# Binder swaps against Marinomonas adenylyl-sulfate kinase

The target was adenylyl-sulfate kinase from Marinomonas.

Target sequence: MTPCIWITGLSASGKSTFAQALKEKLDKQSVSSYILDGDELRKGLCSDLSLTPEDRSENIRRMAHVAKIVSNTGTIPICAIISPYINDRENARKLFEESNFIEIYLSTKIEVCAARDPKGLYMKAKQGKIKGMTGIDAPYEAPINPELTFDTAIEELDEMVNQLLEVLLRKKQLSTNTNAGALNHIL

Starting minibinder: MLSADFKDPEREKEFRERYKKLLKKYIEGGGLTPEEEEVFDILEALAEQGAASFYIDDEYFNFLPK

Predicted complex (target, then binder):
């Protein structure tokens, strides 16, 4: 079972950018990984789900179970999703052995995320055209004990990815005495 | 924001009917208009957020297929 990488943070905090940079570095090391993006799941696997709160938590639950299946194939699942509630993220964590769930908190403040605004959602919310944005009309519950916390306004992408790779190597060494795994060649 | 619009049974019913039509068009590959695509992307982004409910204004509501 490979580690699951779970990236949480506000809209426009850099979750997809981090996920893609991680995948590119893993690809260069011939380490198999797969990005699970919440937007893509809702357009396919979760297209039967309505917009109720219960169905939003169900979306998270389905992503976590897909990630577990992917992990059991020897591929590192990379989950990039806002996932604003501690309970939903902890339920996802419970699917994995202790060393095999790596929570990455992108703590970038809402003011920075709103200035980036790549989808125009923060501007639409400011204009009153939409409501329901996490961090504006709904809470974001910061992780209690994330494995890593990054502020994408301050930290360089390559350095953030390198820190994650160090964590992955360390957890591999602590969890087993077995022969070389997928991560033994990193660093 | 827990919008009176979604506490109004008639508006909520109309939203659900129009959203079902939009989703059906998307799944069947029939192509969305630019306006339908915009409101679809907004609703999908709102679905990821943490609010108990959401609001879209009348302009976006009217992008939904009748």
């Amino acid at each position: 079972m490979t580690p699951c990488i779970w990236i949480t943070g506000l809209s426009a905090s850099g979750k997809s950018t981090f996920a893609q940079a991680l995948k590119e570095k893993l690809d260069k090391q011939s380490v198999s990984s797969y990005i699970l993006d919440g937007d893509e799941l809702r357009k396919g696997l979760c297209s039967d789900l309505s917009l109720t709160p219960e169905d939003r938590s169900e979306n998270i639950r389905r992503m976590a179970h897909v990630a577990k299946i992917v992990s059991n194939t020897g591929t590192i699942p990379i989950c990039a999703i806002i996932s604003p509630y501690i309970n939903d993220r902890e339920n996802a964590r419970k699917l994995f052995e202790e060393s095999n769930f790596i929570e990455i908190y992108l703590s970038t403040k809402i003011e920075v995320c709103a200035a980036r605004d790549p989808k125009g959602l923060y501007m639409k919310a400011k204009q009153g055209k939409i409501k329901g944005m996490t961090g504006i009309d709904a809470p974001y519950e910061a992780p209690i004990n994330p494995e890593l916390t990054f502020d994408t306004a301050i930290e360089e992408l390559d350095e953030m990815v390198n820190q994650l790779l160090e964590v992955l190597l360390r957890k591999k060494q602590l969890s087993t005495n077995t022969n070389a795994g997928a991560l033994n060649h990193i660093l | 924001m827990l919008s009176a619009d979604f506490k109004d049974p008639e508006r909520e019913k109309e939203f659900r009917e129009r959203y079902k039509k939009l989703l059906k068009k998307y799944i069947e590959g029939g192509g969305l208009t630019p306006e339908e695509e915009e409101v679809f992307d907004i609703l999908e982004a709102l679905a990821e957020q943490g609010a108990a409910s959401f609001y879209i204004d009348d302009e976006y509501f009217n992008f939904l297929p009748k």

All structures and effects on binding described here were computed rather than measured in a laboratory.

## Trial 1: Y26V+A45V+D57G

Between the starting design, which served as the first reference, and Y26V+A45V+D57G, the reference was by far the better predicted binder. Its Y26 and A45, on the first and second helices, lay against target K43 and L121, while its loop residue D57 formed a backbone hydrogen bond with target K129. The variant could not be placed reliably on the target. Lost aromatic surface, a bulkier branched residue at 45 or a floppier loop could each have contributed.

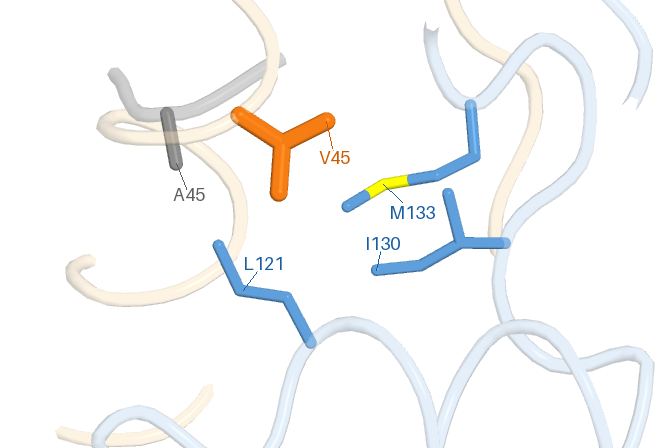
Binder swap A45V near target L121, I130 and M133, with the old side chain gray, the new one orange and target residues blue. Dashes in these pictures mark polar contacts in a single prediction; the text follows the consensus of the predictions, so the two can differ.

## Trial 2: A52P

With A52P, the binder was predicted to hold the target more strongly, and this variant became the reference. Alanine and proline at this loop position both only grazed target P53 and R56, so the contacts did not explain the gain. Proline restricts backbone rotation and may have steadied the loop in a shape suited to binding.

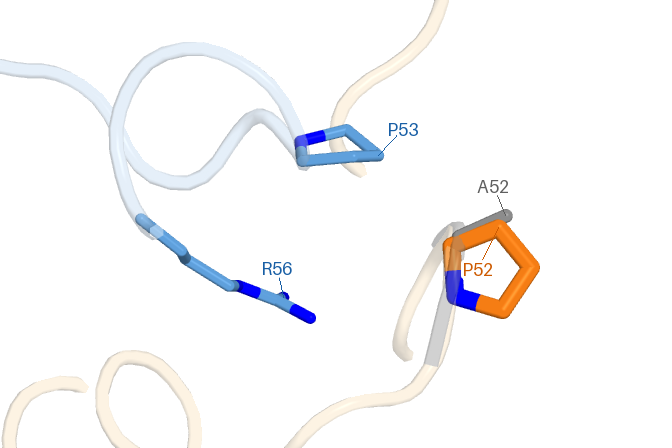
Binder swap A52P beside target P53 and R56.

## Trial 3: L43F

The L43F variant's predicted affinity sank below that of the reference. Either side chain reached from the second helix to target L51, but with phenylalanine the binder's A47 lost its own contact with that leucine. A new salt bridge between binder E38 and target K124 did not compensate. The larger ring may have disturbed a hydrophobic cluster that leucine already fitted.

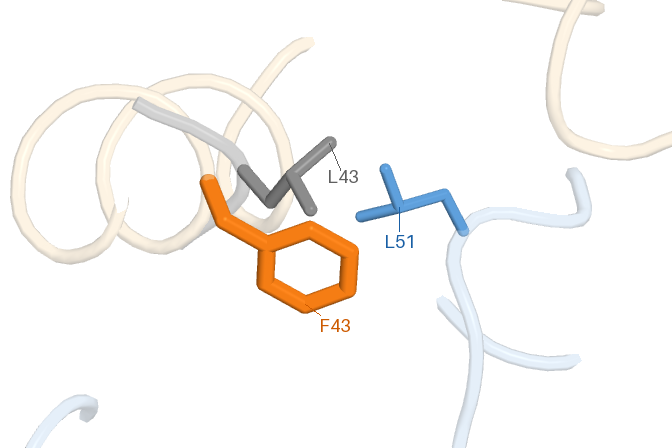
Binder swap L43F beside target L51.

## Trial 4: L23F+A51K

Of the reference and L23F+A51K, the reference was expected to bind much better. Binder L23, on the first helix, had only brushed target S47. Binder A51 was more closely engaged, resting on target G132 and hydrogen bonding to R56 through its backbone. The variant had no dependable bound structure. A long, positive lysine could plausibly be unwelcome near that arginine, but its effect could not be separated from the phenylalanine's.

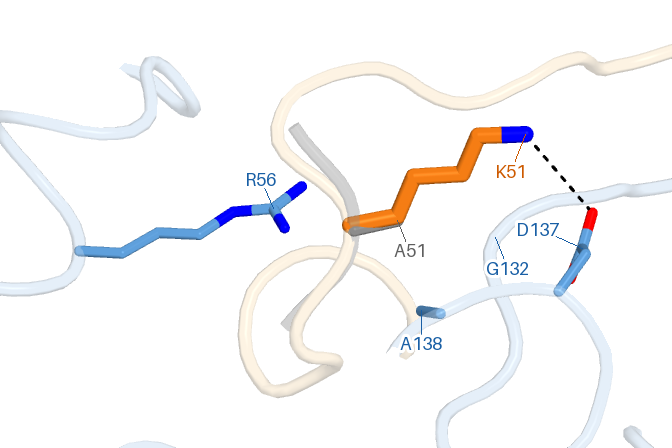
Binder swap A51K among target R56, G132, D137 and A138.

## Trial 5: S3D+L46I

Given S3D+L46I, the binder was predicted to attach far less strongly. Near its N-terminus, S3 had lightly touched target T52, whereas aspartate found no lasting partner. On the second helix, L46 had lain against target G132, but isoleucine only skimmed K131. Binder A47 also lost target L51. Isoleucine branches close to the backbone and may have fitted the helix poorly, although neither swap was tested alone.

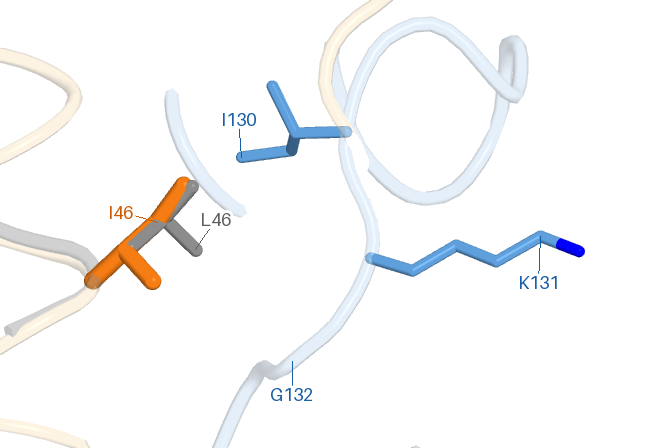
Binder swap L46I near target I130, K131 and G132.

## Trial 6: I27Q+E48W+Y55I

The computed affinity of I27Q+E48W+Y55I fell far below the reference's. On the binder's first helix, Q27 replaced a faint contact with hydrogen bonds to target S47 and the K43 backbone. Binder E48, despite sitting near the like-charged target D39, had nestled against I81 and I82 and hydrogen bonded to the I82 backbone. Tryptophan gave this up and lay against target R42, L49, L51 and N59 instead.

Binder I55 kept its contact and backbone bond with target K131 but lost the tyrosine's contacts with K129 and I130. The new interactions apparently did not repay those surrendered at 48 and 55.

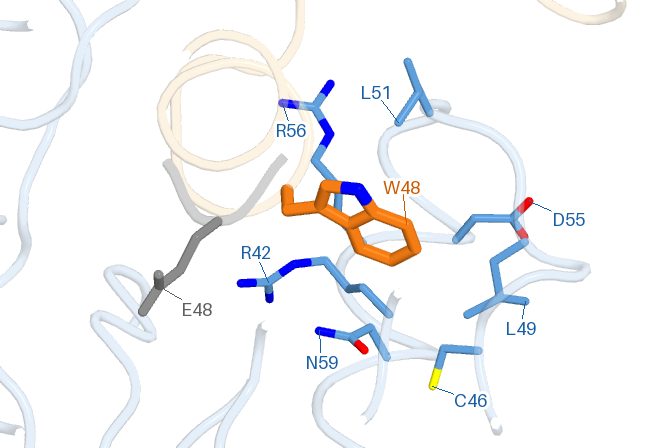
Binder swap E48W among target R42, C46, L49, L51, D55, R56 and N59.

## Trial 7: S3E+F6Y+E12Q

Compared with the reference, S3E+F6Y+E12Q was the better predicted binder, and it became the new reference. Binder E3 formed a salt bridge with target K131, and Y6 settled against the same lysine, where phenylalanine had made no steady contact. Position 12 had no stable target partner before or after. Binder R16 and Y19 also gained contacts along target S50 to T52.

Lysine offers both a charged tip and a hydrocarbon stalk, so a carboxylate and an aromatic ring suit it well. That may explain the gain, though the credit belonged to the swaps as a group.

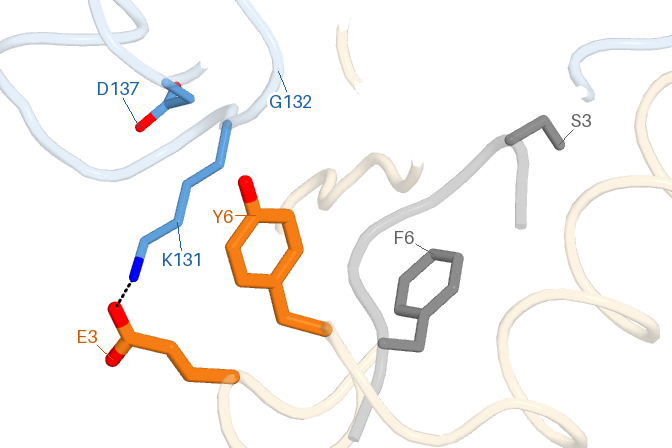
Binder swaps S3E+F6Y near target K131, G132 and D137, with the old binder laid onto the new pose.

## Trial 8: Y60F

Once Y60F was introduced, the binder was predicted to grip the target much less strongly. This swap in the third helix removed only a hydroxyl, and both rings lay against target K124 and K129, so the local contacts did not account for the drop. Elsewhere, binder E3 lost its salt bridge to target K131, Y6 left that lysine, and R16 left target L51. The hydroxyl may have helped maintain the binder's shape or orientation.

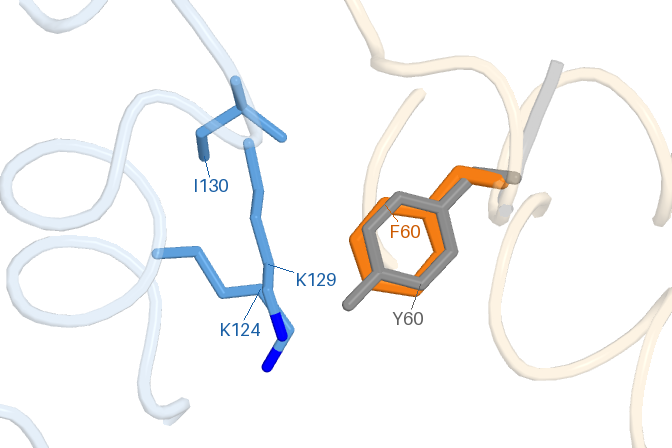
Binder swap Y60F near target K124, K129 and I130.

## Trial 9: Y19Q+L46Y+P52Q

For Y19Q+L46Y+P52Q, modelled affinity dropped well below the reference's, by a large margin. Binder Y19 had covered target S50 and L51, while L46 lightly touched target I130 to M133 and P52 grazed P53 and R56. No trustworthy complex emerged for the variant. It removed an aromatic contact, added bulk beside a target loop and gave up the proline, any of which might have mattered.

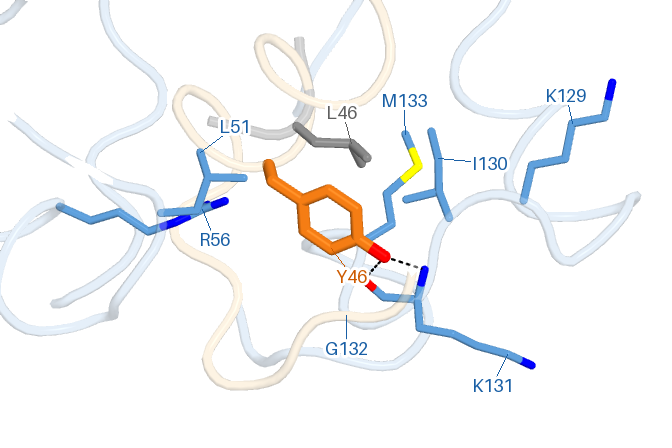
Binder swap L46Y among target L51, R56, K129, I130, K131, G132 and M133.

## Trial 10: A51P

Of A51P and the reference, the reference was much the stronger predicted binder. Proline kept the backbone bond to target R56 and the contact with G132, and even reached A138. Farther away, however, binder Y19, K20 and E59 lost their contacts with target S50, L49 and K129, respectively. A rigid ring here may have shifted how the whole binder sat, even though proline had helped one position along.

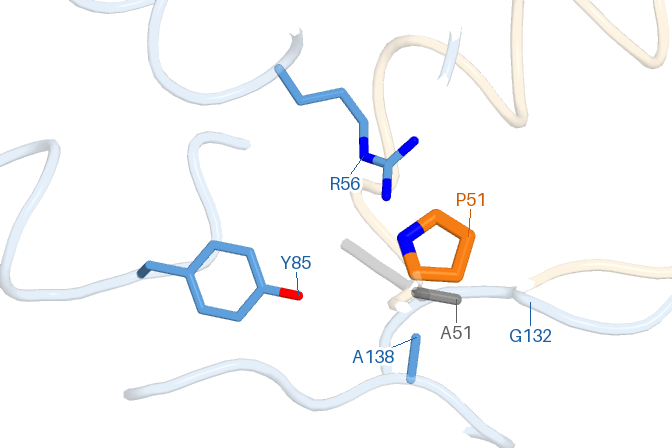
Binder swap A51P among target R56, Y85, G132 and A138.

## Trial 11: E3Y+R16S

Carrying E3Y+R16S, the binder was expected to bind less strongly. Its Y3 lay along target S50, L51 and T52, abandoning the glutamate's salt bridge with K131, and Y6 lost that lysine too. On the first helix, the short S16 made no steady contact where arginine had reached target L51 and T52. The tyrosine thus took over arginine's patch, but apparently could not offset the lost hold on K131.

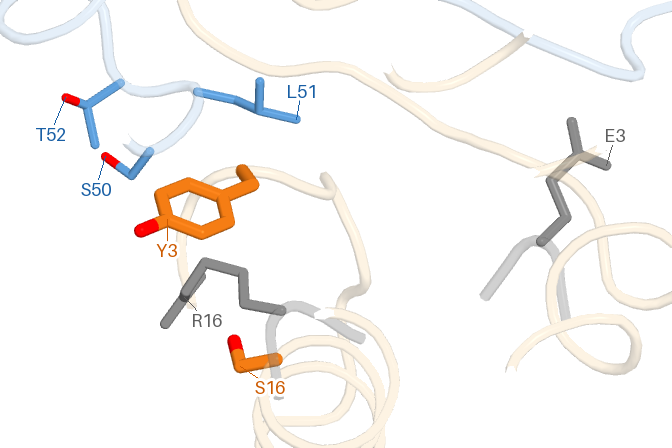
Binder swaps E3Y+R16S near target S50, L51 and T52, with the old binder laid onto the new pose.

## Trial 12: K20A+Y26W+I42L

Predicted affinity for K20A+Y26W+I42L ended up far beneath the reference's. Binder K20 had hydrogen bonded to the backbone of target D48 and lain along L49 and S50, all of which alanine lost. Binder W26 still met target K43, while position 42 on the second helix switched from target K124 to I130. Losing the lysine's reach was a plausible cause, but it was not isolated.

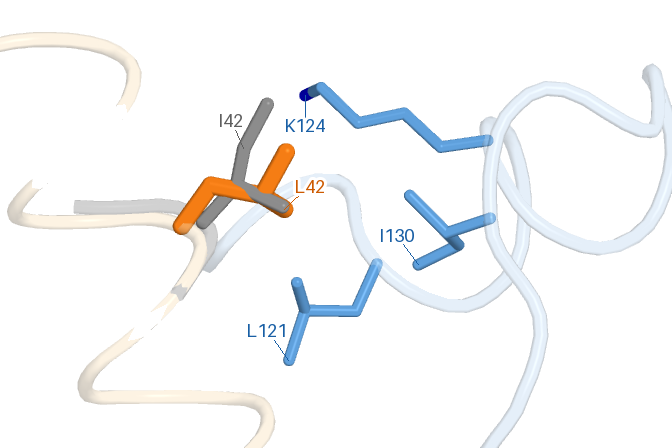
Binder swap I42L near target L121, K124 and I130.

## Trial 13: K20E+A51D+P52D

Between K20E+A51D+P52D and the reference, the prediction heavily favored the reference. Binder E20 lost the lysine's contacts, as a carboxylate cannot donate a hydrogen bond to a backbone carbonyl. Binder D51 kept target R56 and G132 and added A138, while D52 only brushed P53. The salt bridge from binder E3 to target K131 also disappeared. Added negative charge near target D48 and D137 may have hurt, as may the loss of the proline.

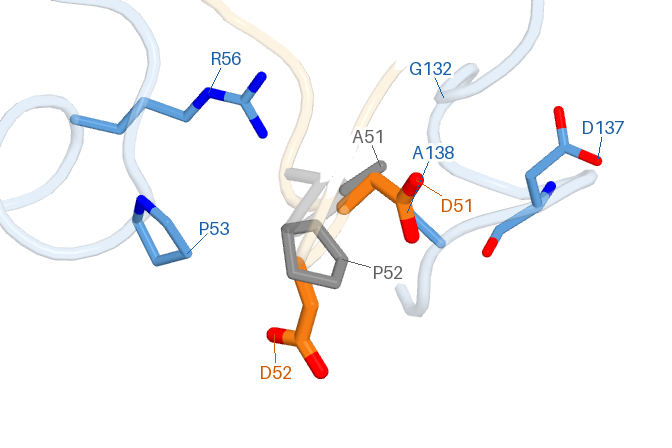
Binder swaps A51D+P52D among target P53, R56, G132, D137 and A138.

## Trial 14: R16N+L23N

With R16N+L23N, the binder was predicted to bind more strongly, and the variant took over as the reference. Both positions lie on the first helix. Arginine had simply rested on target L51 and T52, whereas N16 hydrogen bonded to their backbones and touched S50 and L51. Binder N23 traded leucine's contact with target S47 for a hydrogen bond to the R42 backbone.

Binder F15 and L43 also gained contact with target L51, although E44 lost its salt bridge to target R42. Short amides, which both donate and accept hydrogen bonds, seemed well suited to this exposed backbone.

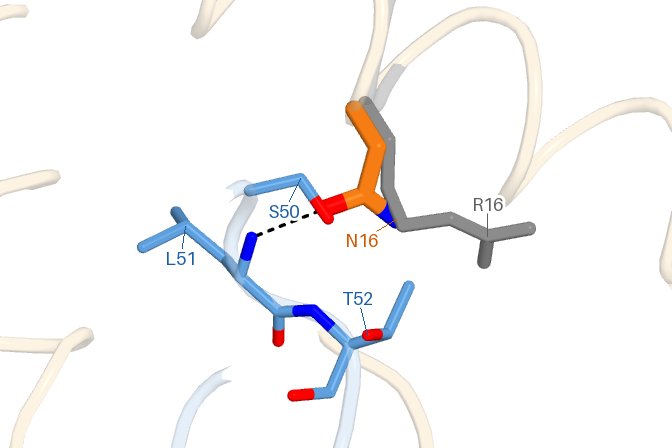
Binder swap R16N beside target S50, L51 and T52.

## Trial 15: N16Q

The N16Q variant's expected affinity sank below the reference's. Glutamine still touched target L51 and T52 but lost the hydrogen bonds to their backbones and the contact with S50. It carries the same amide as asparagine on a chain one carbon longer, which suggested that precise placement of the amide mattered.

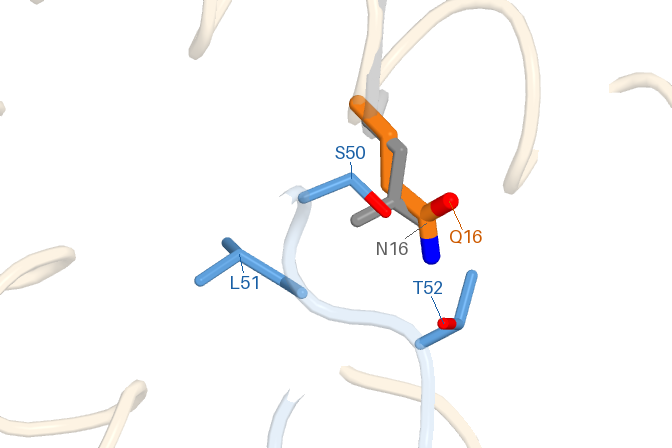
Binder swap N16Q beside target S50, L51 and T52.

## The final design

The best design came from trial 14 and carried S3E+F6Y+E12Q+R16N+L23N+A52P. It was predicted to bind far better than the start, with a confidently modelled interface.

Final sequence: MLEADYKDPERQKEFNERYKKLNKKYIEGGGLTPEEEEVFDILEALAEQGAPSFYIDDEYFNFLPK

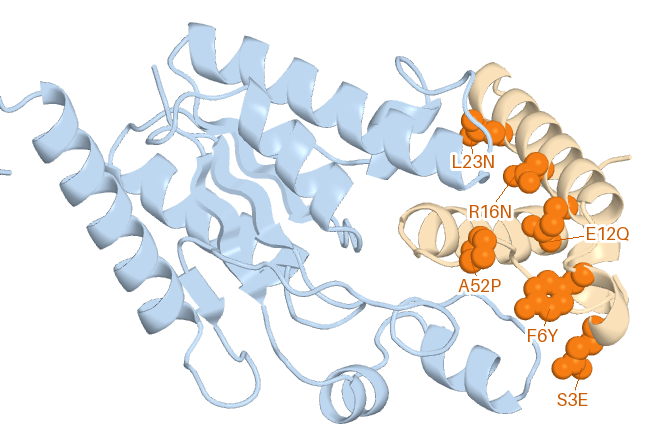
The final complex, with the target pale blue, the binder pale orange and side chains that differ from the start shown as orange spheres.

## What this target wants from a binder

The predictions favored a binder that held the target loops around L51 and K131 together. On the L51 side, binder F15, Y19, L43 and F54 supplied hydrophobic cover, while short amides at 16 and 23 and a lysine at 20 bonded to nearby target backbone. On the other side, a glutamate at 3 and tyrosine at 6 met target K131, with Y55, D57 and Y60 along target K129 to K131. Between them, binder E48 reached target I81 and I82, and the Q49, G50 and A51 backbone bonded to target R56, Y85 and T134. A small alanine at 51 followed by proline at 52 was preferred.

The clearest changes to avoid, each predicted to hurt alone, were L43F, Y60F, A51P and N16Q. Replacing binder K20, L46, E48 or Y55 also accompanied large predicted losses, though only in combinations. Throughout, the predictions favored side chains of fitting length and shape, and a new local contact was no guarantee of a better design.